Engineer: The target is the bacterial flavin reductase (DIM6/NTAB) family NADH-FMN oxidoreductase RutF: MARSIAELFQRLTTGIYVIGVADGNRRDAFTAAWLTQVSFDPLMVALSVNPDNASHAMLKNSGRFAVTILKQEQLELARHFGTRSGADTDKLAPIDWAETPAGMPYLKAALAWLDCRVNTITPAGDHELVLASVHAGELLDAEAVPMSDAETGNMDNSAALFPASFPSDHGHS

The starting minibinder is: SSSDALLSLAENKEYQRKAIIEALRKMIAELEKSGKAPDLLAKHKELLEFVENNPGKVDEAHARLLAAVKEYNANGYQYPGFQ

Predicted structure:
Amino acid sequence: MARSIAELFQRLTTGIYVIGVADGNRRDAFTAAWLTQVSFDPLMVALSVNPDNASHAMLKNSGRFAVTILKQEQLELARHFGTRSGADTDKLAPIDWAETPAGMPYLKAALAWLDCRVNTITPAGDHELVLASVHAGELLDAEAVPMSDAETGNMDNSAALFPASFPSDHGHS
Amino acid sequence: SSSDALLSLAENKEYQRKAIIEALRKMIAELEKSGKAPDLLAKHKELLEFVENNPGKVDEAHARLLAAVKEYNANGYQYPGFQ
């Protein structure tokens, strides 16, 4: 049975998060998996973001975002923010959300939230790597189990995005 | 097993080709549903035909799919796995 690069990368297990952004009276949120802690002092996270994401300009203009940590059973929230365009729809309108101290939207029914300030944004291939300090947070449901990307099945349609074979390291042949 | 890890590049390319076809069909369905981007819809349909008619050009199809996903997202749609 053939093994794919996508199957290998699925072993890089992540959580599932909803990133909240706001810019003036506009607000939006999107599902993300490429988030991790990267520092204790200062307390920091890294987030890999597609620069063509509808929320990208809002994140860069405000310099802020919220992280909502989803619970194991909240697949429909992950789907809601992961498969809808923000350009034509207020994704937050049907959802019970609130603002962090910095005014960024978080989902009230989730496990936790973090309030983040962007420090740097660096090119990372076809994405941008956002490094951010964390200045506030709250554990909303201490007994909940966080959602893992393994629990989302085929929701992300990422298999097609991987090449069929590893690229040449030295550009020969 | 190590023999499974050495299965042919052709099998891996056909797996990816099928994944590309499925991704294009899903984007095309969303573009048809919205009706807001007819030029983009035409580009995605042309790429689907290319992939269906050229099973030996999977690396080119993959590169063109990545460009198509970026344009799709730039036009306000959301490809879930390209966050």

Analyst: Every structure and binding effect discussed here is a computational prediction, not a measurement.

Engineer: What does I20->T/A23->E do?

Analyst: Predicted affinity falls. Both helix 1 residues originally graze target A160, and the variant has no reliable modelled pose. Polar side chains may suit that spot poorly, but neither mutation is isolated.

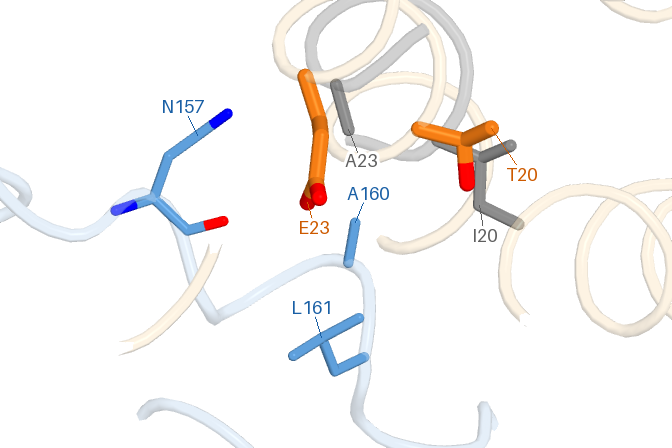
I20->T/A23->E near target N157, A160 and L161, with old side chains gray, new ones orange and target residues blue. Only one of the repeated predictions is pictured each time, with dashes for its possible hydrogen bonds; the discussion ignores those that don't recur across predictions.

Engineer: And F82->E?

Analyst: It is a poorer predicted binder. Loop residue F82 has no consistent contact at this stage. Glutamate hydrogen-bonds to target N50 and touches L161, but binder G81 loses its backbone bond to target D156, which may outweigh the gain.

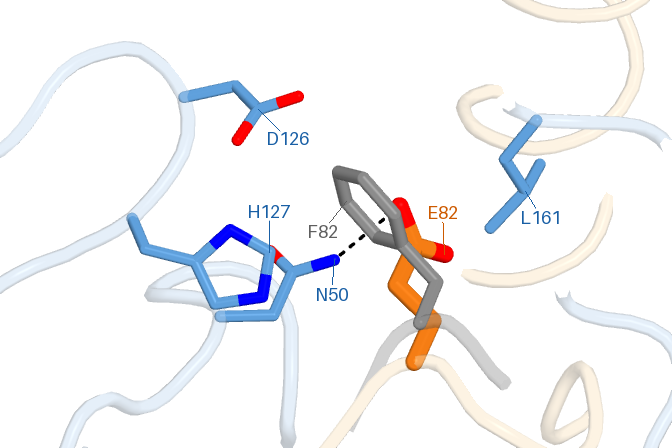
F82->E with target N50, H127 and L161.

Engineer: What about K36->R?

Analyst: Predicted affinity is essentially unchanged, so the parent sequence stays. Either positive side chain forms a salt bridge from this loop to target D88.

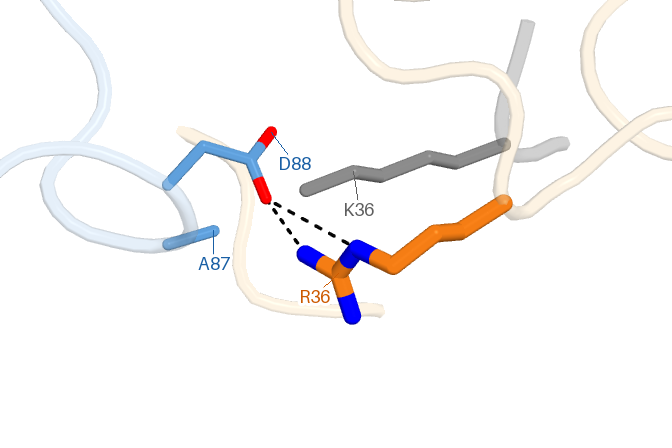
K36->R beside target A87 and D88.

Engineer: How does D4->R/Y79->W fare?

Analyst: It scores below the parent sequence. Position 4 makes no lasting contact either way. In the C-terminal loop, tryptophan keeps tyrosine's contacts with target N157 and L161, but its hydrogen bond goes to the backbone of D156 instead of N157. Binder G81 again loses its bond, perhaps displaced by the larger ring.

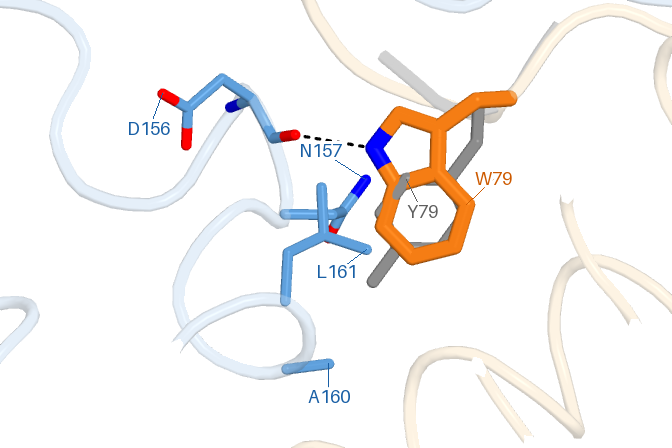
Y79->W with target D156, N157 and L161.

Engineer: What happens with N12->E?

Analyst: Predicted affinity rises, and this becomes the parent sequence. Asparagine, in helix 1, only skims target A2, R3 and A164. Glutamate rests against S4, I5 and A164 and hydrogen-bonds to the I5 backbone, plausibly because a carboxylate suits exposed amides at the start of a helix. Binder L6, L7 and L9 also gain contacts.

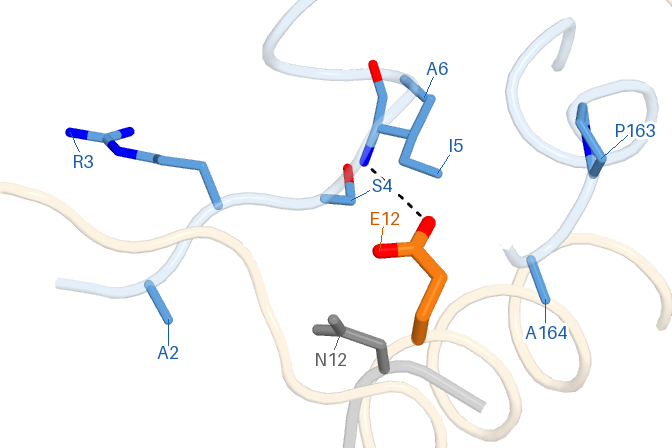
N12->E with target S4, I5 and A164.

Engineer: And G76->V?

Analyst: Predicted affinity drops sharply, and no dependable pose emerges. This loop glycine makes a backbone hydrogen bond with target G86. Branched valine probably cannot match its conformation or close approach.

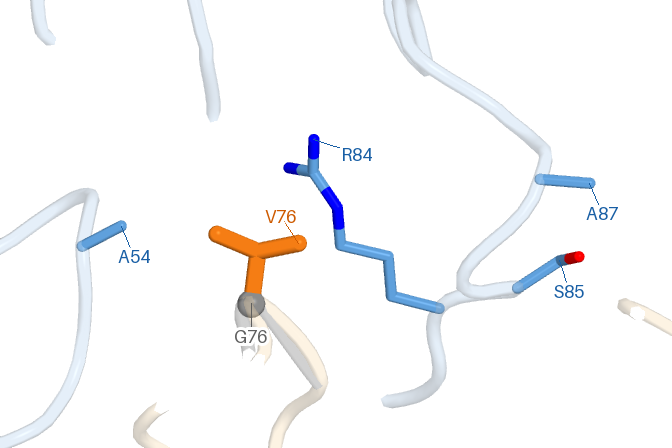
G76->V near target R84, S85 and A87.

Engineer: What about S34->A/Y77->T?

Analyst: That is a much poorer predicted binder. S34, in helix 1, loses a faint contact with target D88. The loop's Y77 ring lies against target S85, which threonine hardly reaches. Losing that broad surface is the likelier cause, though unproven.

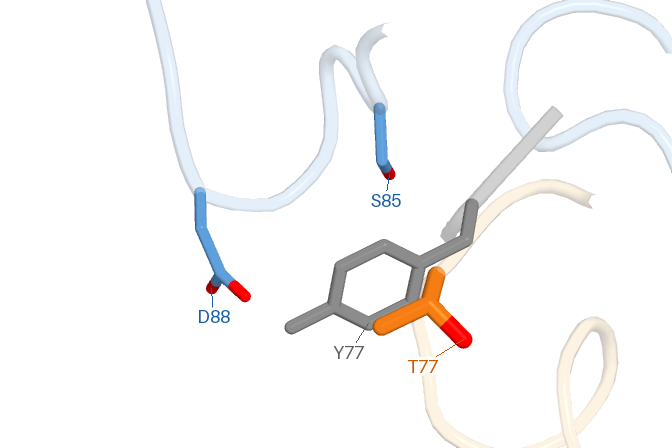
Y77->T with target S85 and D88.

Engineer: How does L65->N/Y79->T compare?

Analyst: It scores far below the parent sequence, with no trustworthy pose. L65, in helix 3, covers target A160, while Y79 now touches T83, D156 and N157 and bonds to the M155 backbone. Both replacements are more polar and presumably give up useful packing.

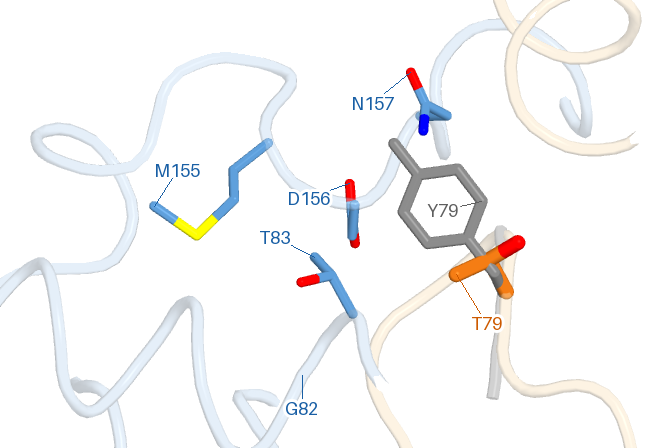
Y79->T with target T83, M155, D156 and N157.

Engineer: And Y15->T/Q16->M/A19->T in helix 1?

Analyst: These are expected to reduce affinity. T15 loses tyrosine's contacts with target S4 and A159, and methionine drops glutamine's hydrogen bond to the F162 backbone. T19 keeps alanine's contacts with A159 and A160, so I suspect the first two mutations.

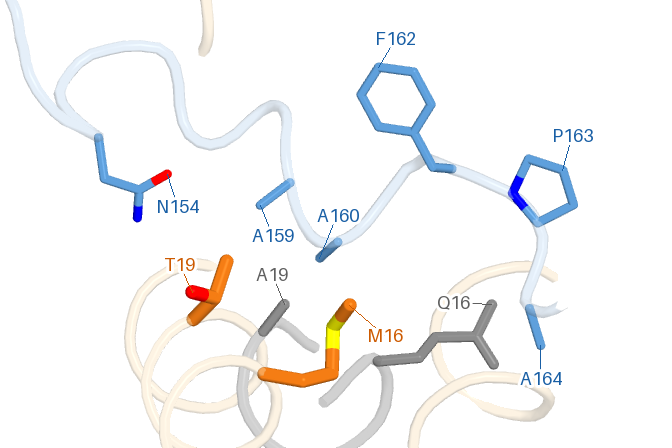
Q16->M/A19->T with target A159, A160 and F162.

Engineer: What does L6->F/E22->N/K26->R give?

Analyst: Predicted affinity is lower. L6, in the N-terminal loop, nestles against target R3, L8 and F166, whereas phenylalanine just brushes M1 and A2. In helix 1, N22 has less contact with target N157, and R26 gains a bond to the M155 backbone. The lost packing may dominate.

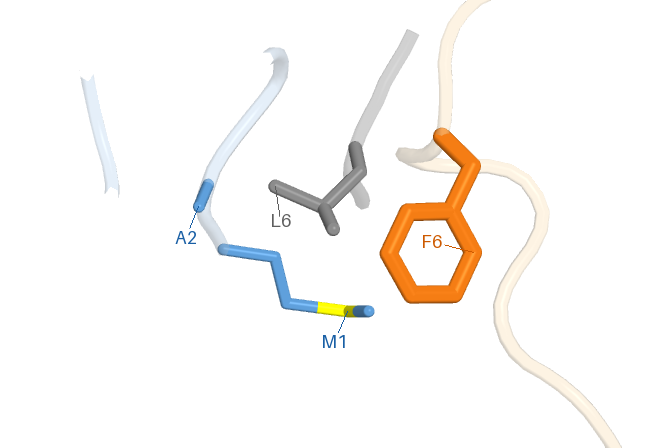
L6->F near target M1 and A2, with the old binder laid onto the new pose.

Engineer: And A23->I?

Analyst: It scores below the parent sequence. Isoleucine fits more closely against target N157 and A160 than alanine does, but binder E12 loses its bond to target I5. Extra bulk may shift helix 1, trading one contact for another.

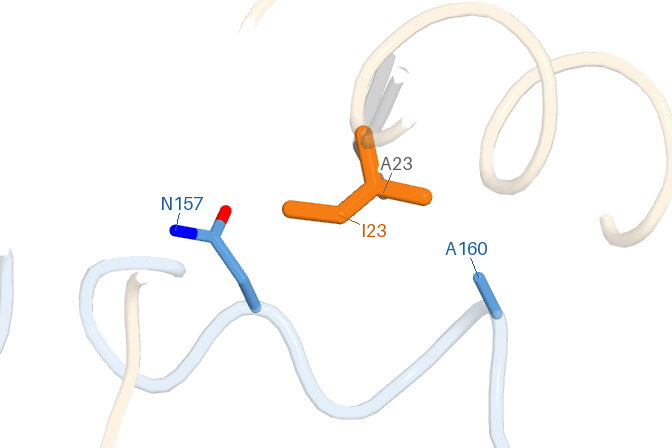
A23->I beside target N157 and A160.

Engineer: What about Y79->F/F82->W?

Analyst: Predicted affinity rises greatly, and both mutations enter the parent sequence. F82 by now occupies a pocket lined by target I16, T31, G82, T152, M155 and D156. Tryptophan also reaches A32, A33, A78 and R79, and hydrogen-bonds to D149 and T152, something a phenyl ring cannot do. F79 gives up the bond to target M155 and lies against N157 and L161. The fuller pocket is a likely explanation, but either mutation could contribute.

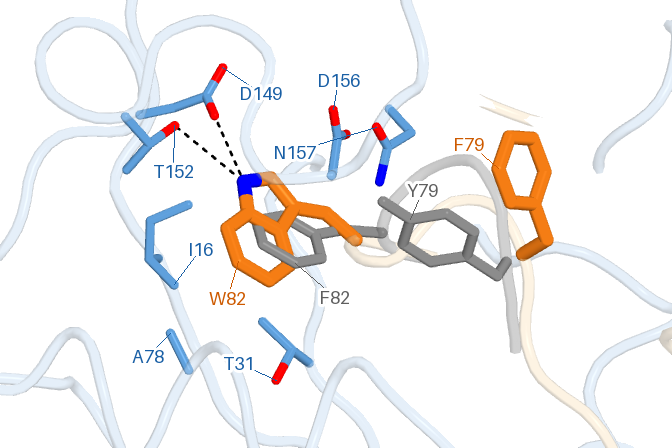
Y79->F/F82->W with target I16, T31, D149, T152 and N157.

Engineer: How about L7->F/H62->W?

Analyst: Predicted affinity holds about level, so neither is kept. F7 loses leucine's backbone bond to target R3. In helix 3, W62 keeps histidine's bond to the target A160 backbone and adds contact with L161, F162 and P163. Gains and losses may cancel.

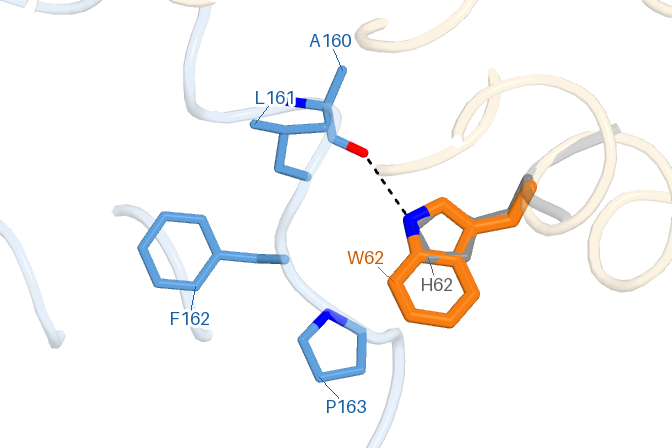
H62->W with target A160, L161, F162 and P163.

Engineer: And L9->K/E30->K/Q83->E?

Analyst: The variant is a far poorer predicted binder. In helix 1, K9 loses leucine's contact with target A164, and position 30 switches its hydrogen bond from S85 to T83. The terminal Q83 interacts with target F30, T31, N50, N53 and H127, while glutamate manages only a backbone bond to R79. Added charge may dislodge the tail, though the causes cannot be separated.

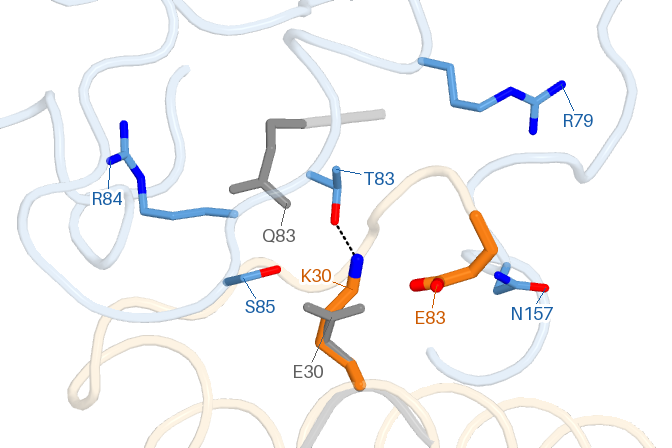
E30->K/Q83->E near target R79, T83 and S85, with the old binder laid onto the new pose.

Engineer: What does Y77->W/W82->F do?

Analyst: Predicted affinity falls. W77 keeps tyrosine's contacts with target S85 and G86 and adds R84. F82 fills less of the pocket and loses the hydrogen bonds to target D149 and T152. That supports tryptophan's value at 82 without isolating it.

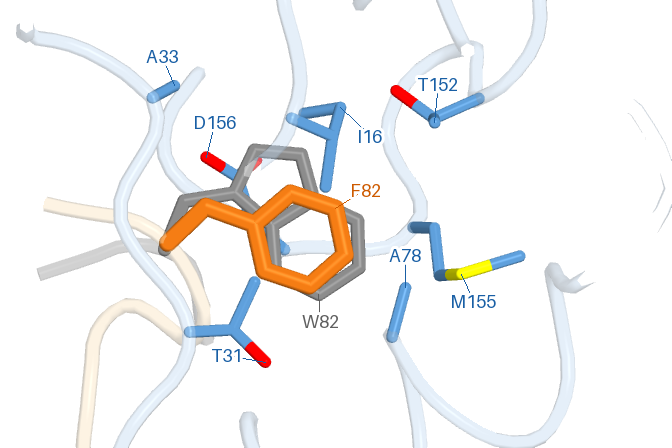
W82->F among target I16, T31, A78, T152 and M155.

Engineer: And Q78->H?

Analyst: It is expected to reduce affinity greatly. Both side chains sit against target G82, T83 and R84, but only glutamine hydrogen-bonds to K91 and the F81 backbone. Nearby, binder G76 loses its bonds to target R84 and G86. The flexible amide seems to anchor this loop in a way the ring cannot.

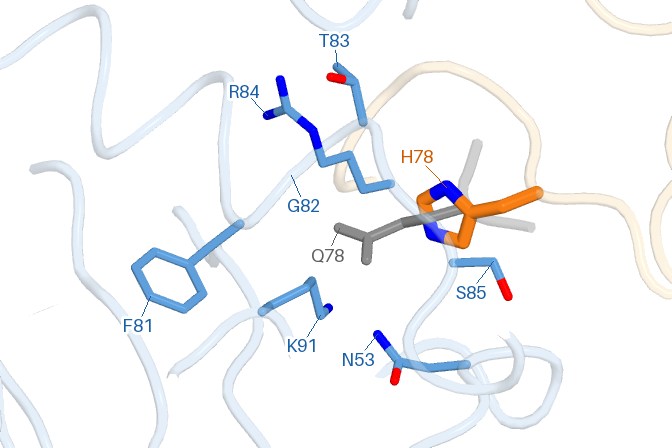
Q78->H with target F81, G82, T83, R84 and K91.

Engineer: What about E12->I?

Analyst: Predicted affinity is lower. Isoleucine touches target A2 and A164 but leaves S4 and I5. Its side chain cannot accept a hydrogen bond, which fits the idea that glutamate helps by reaching the I5 backbone.

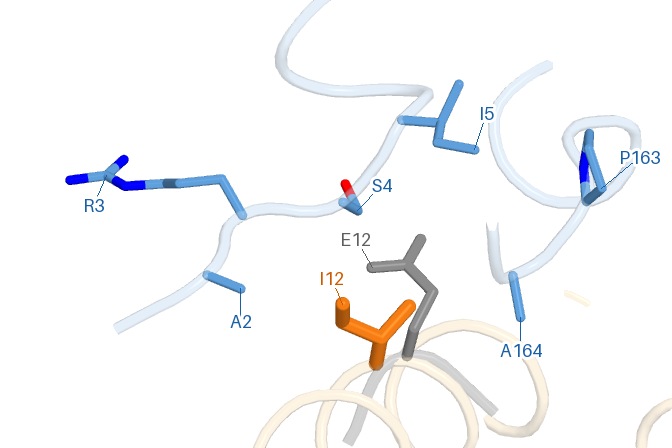
E12->I with target A2, S4, I5 and A164.

Engineer: And L9->E/I20->K/Q83->N?

Analyst: This is a better predicted binder, and all three are carried forward. K20 hydrogen-bonds to the backbone of target A160, which isoleucine only grazes. N83 leaves target F30, T31, N50 and N53 for backbone partners at A33 and W34, while keeping H127. E9 loses the target A164 contact, as K9 does, so that contact looks dispensable. No single mutation can take the credit.

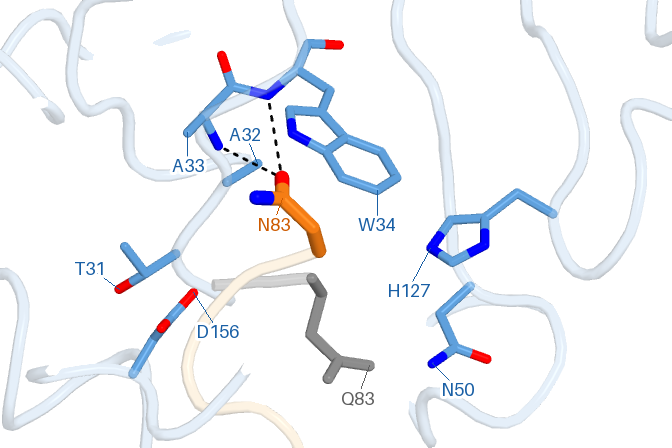
Q83->N with target A33, W34, N50 and H127.

Engineer: Which design is best overall?

Analyst: The one carrying L9->E/N12->E/I20->K/Y79->F/F82->W/Q83->N, which has a confidently modelled interface and much higher predicted affinity than the start: SSSDALLSEAEEKEYQRKAKIEALRKMIAELEKSGKAPDLLAKHKELLEFVENNPGKVDEAHARLLAAVKEYNANGYQFPGWN

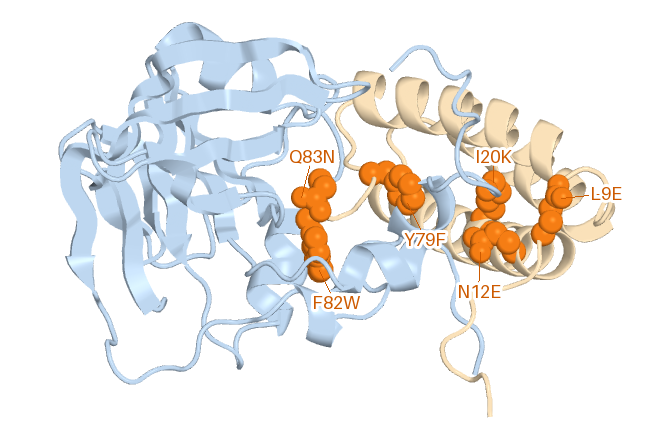
The final complex, target pale blue and binder pale orange, with side chains that differ from the start as orange spheres.

Engineer: So what does this target want from a binder?

Analyst: The predictions favor a closely fitted C-terminal loop: glycine at 76 against target G86, and glutamine at 78 bonding to F81 and K91. Mutations made in combination also point to tyrosine at 77, phenylalanine at 79, a neutral amide at 83, and tryptophan at 82, filling the target's I16, T31 and M155 pocket and bonding to D149.

Elsewhere, they favor glutamate at 12 for the target's I5 backbone and a small residue at 23. With less certainty, they support L6 against target L8 and F166, and binder Y15, Q16, K20 and L65 around target A159 and A160. They disfavor branching at 76, histidine at 78, isoleucine at 12 or 23, and variants that shrink the interface aromatics or put a negative charge at 82 or 83.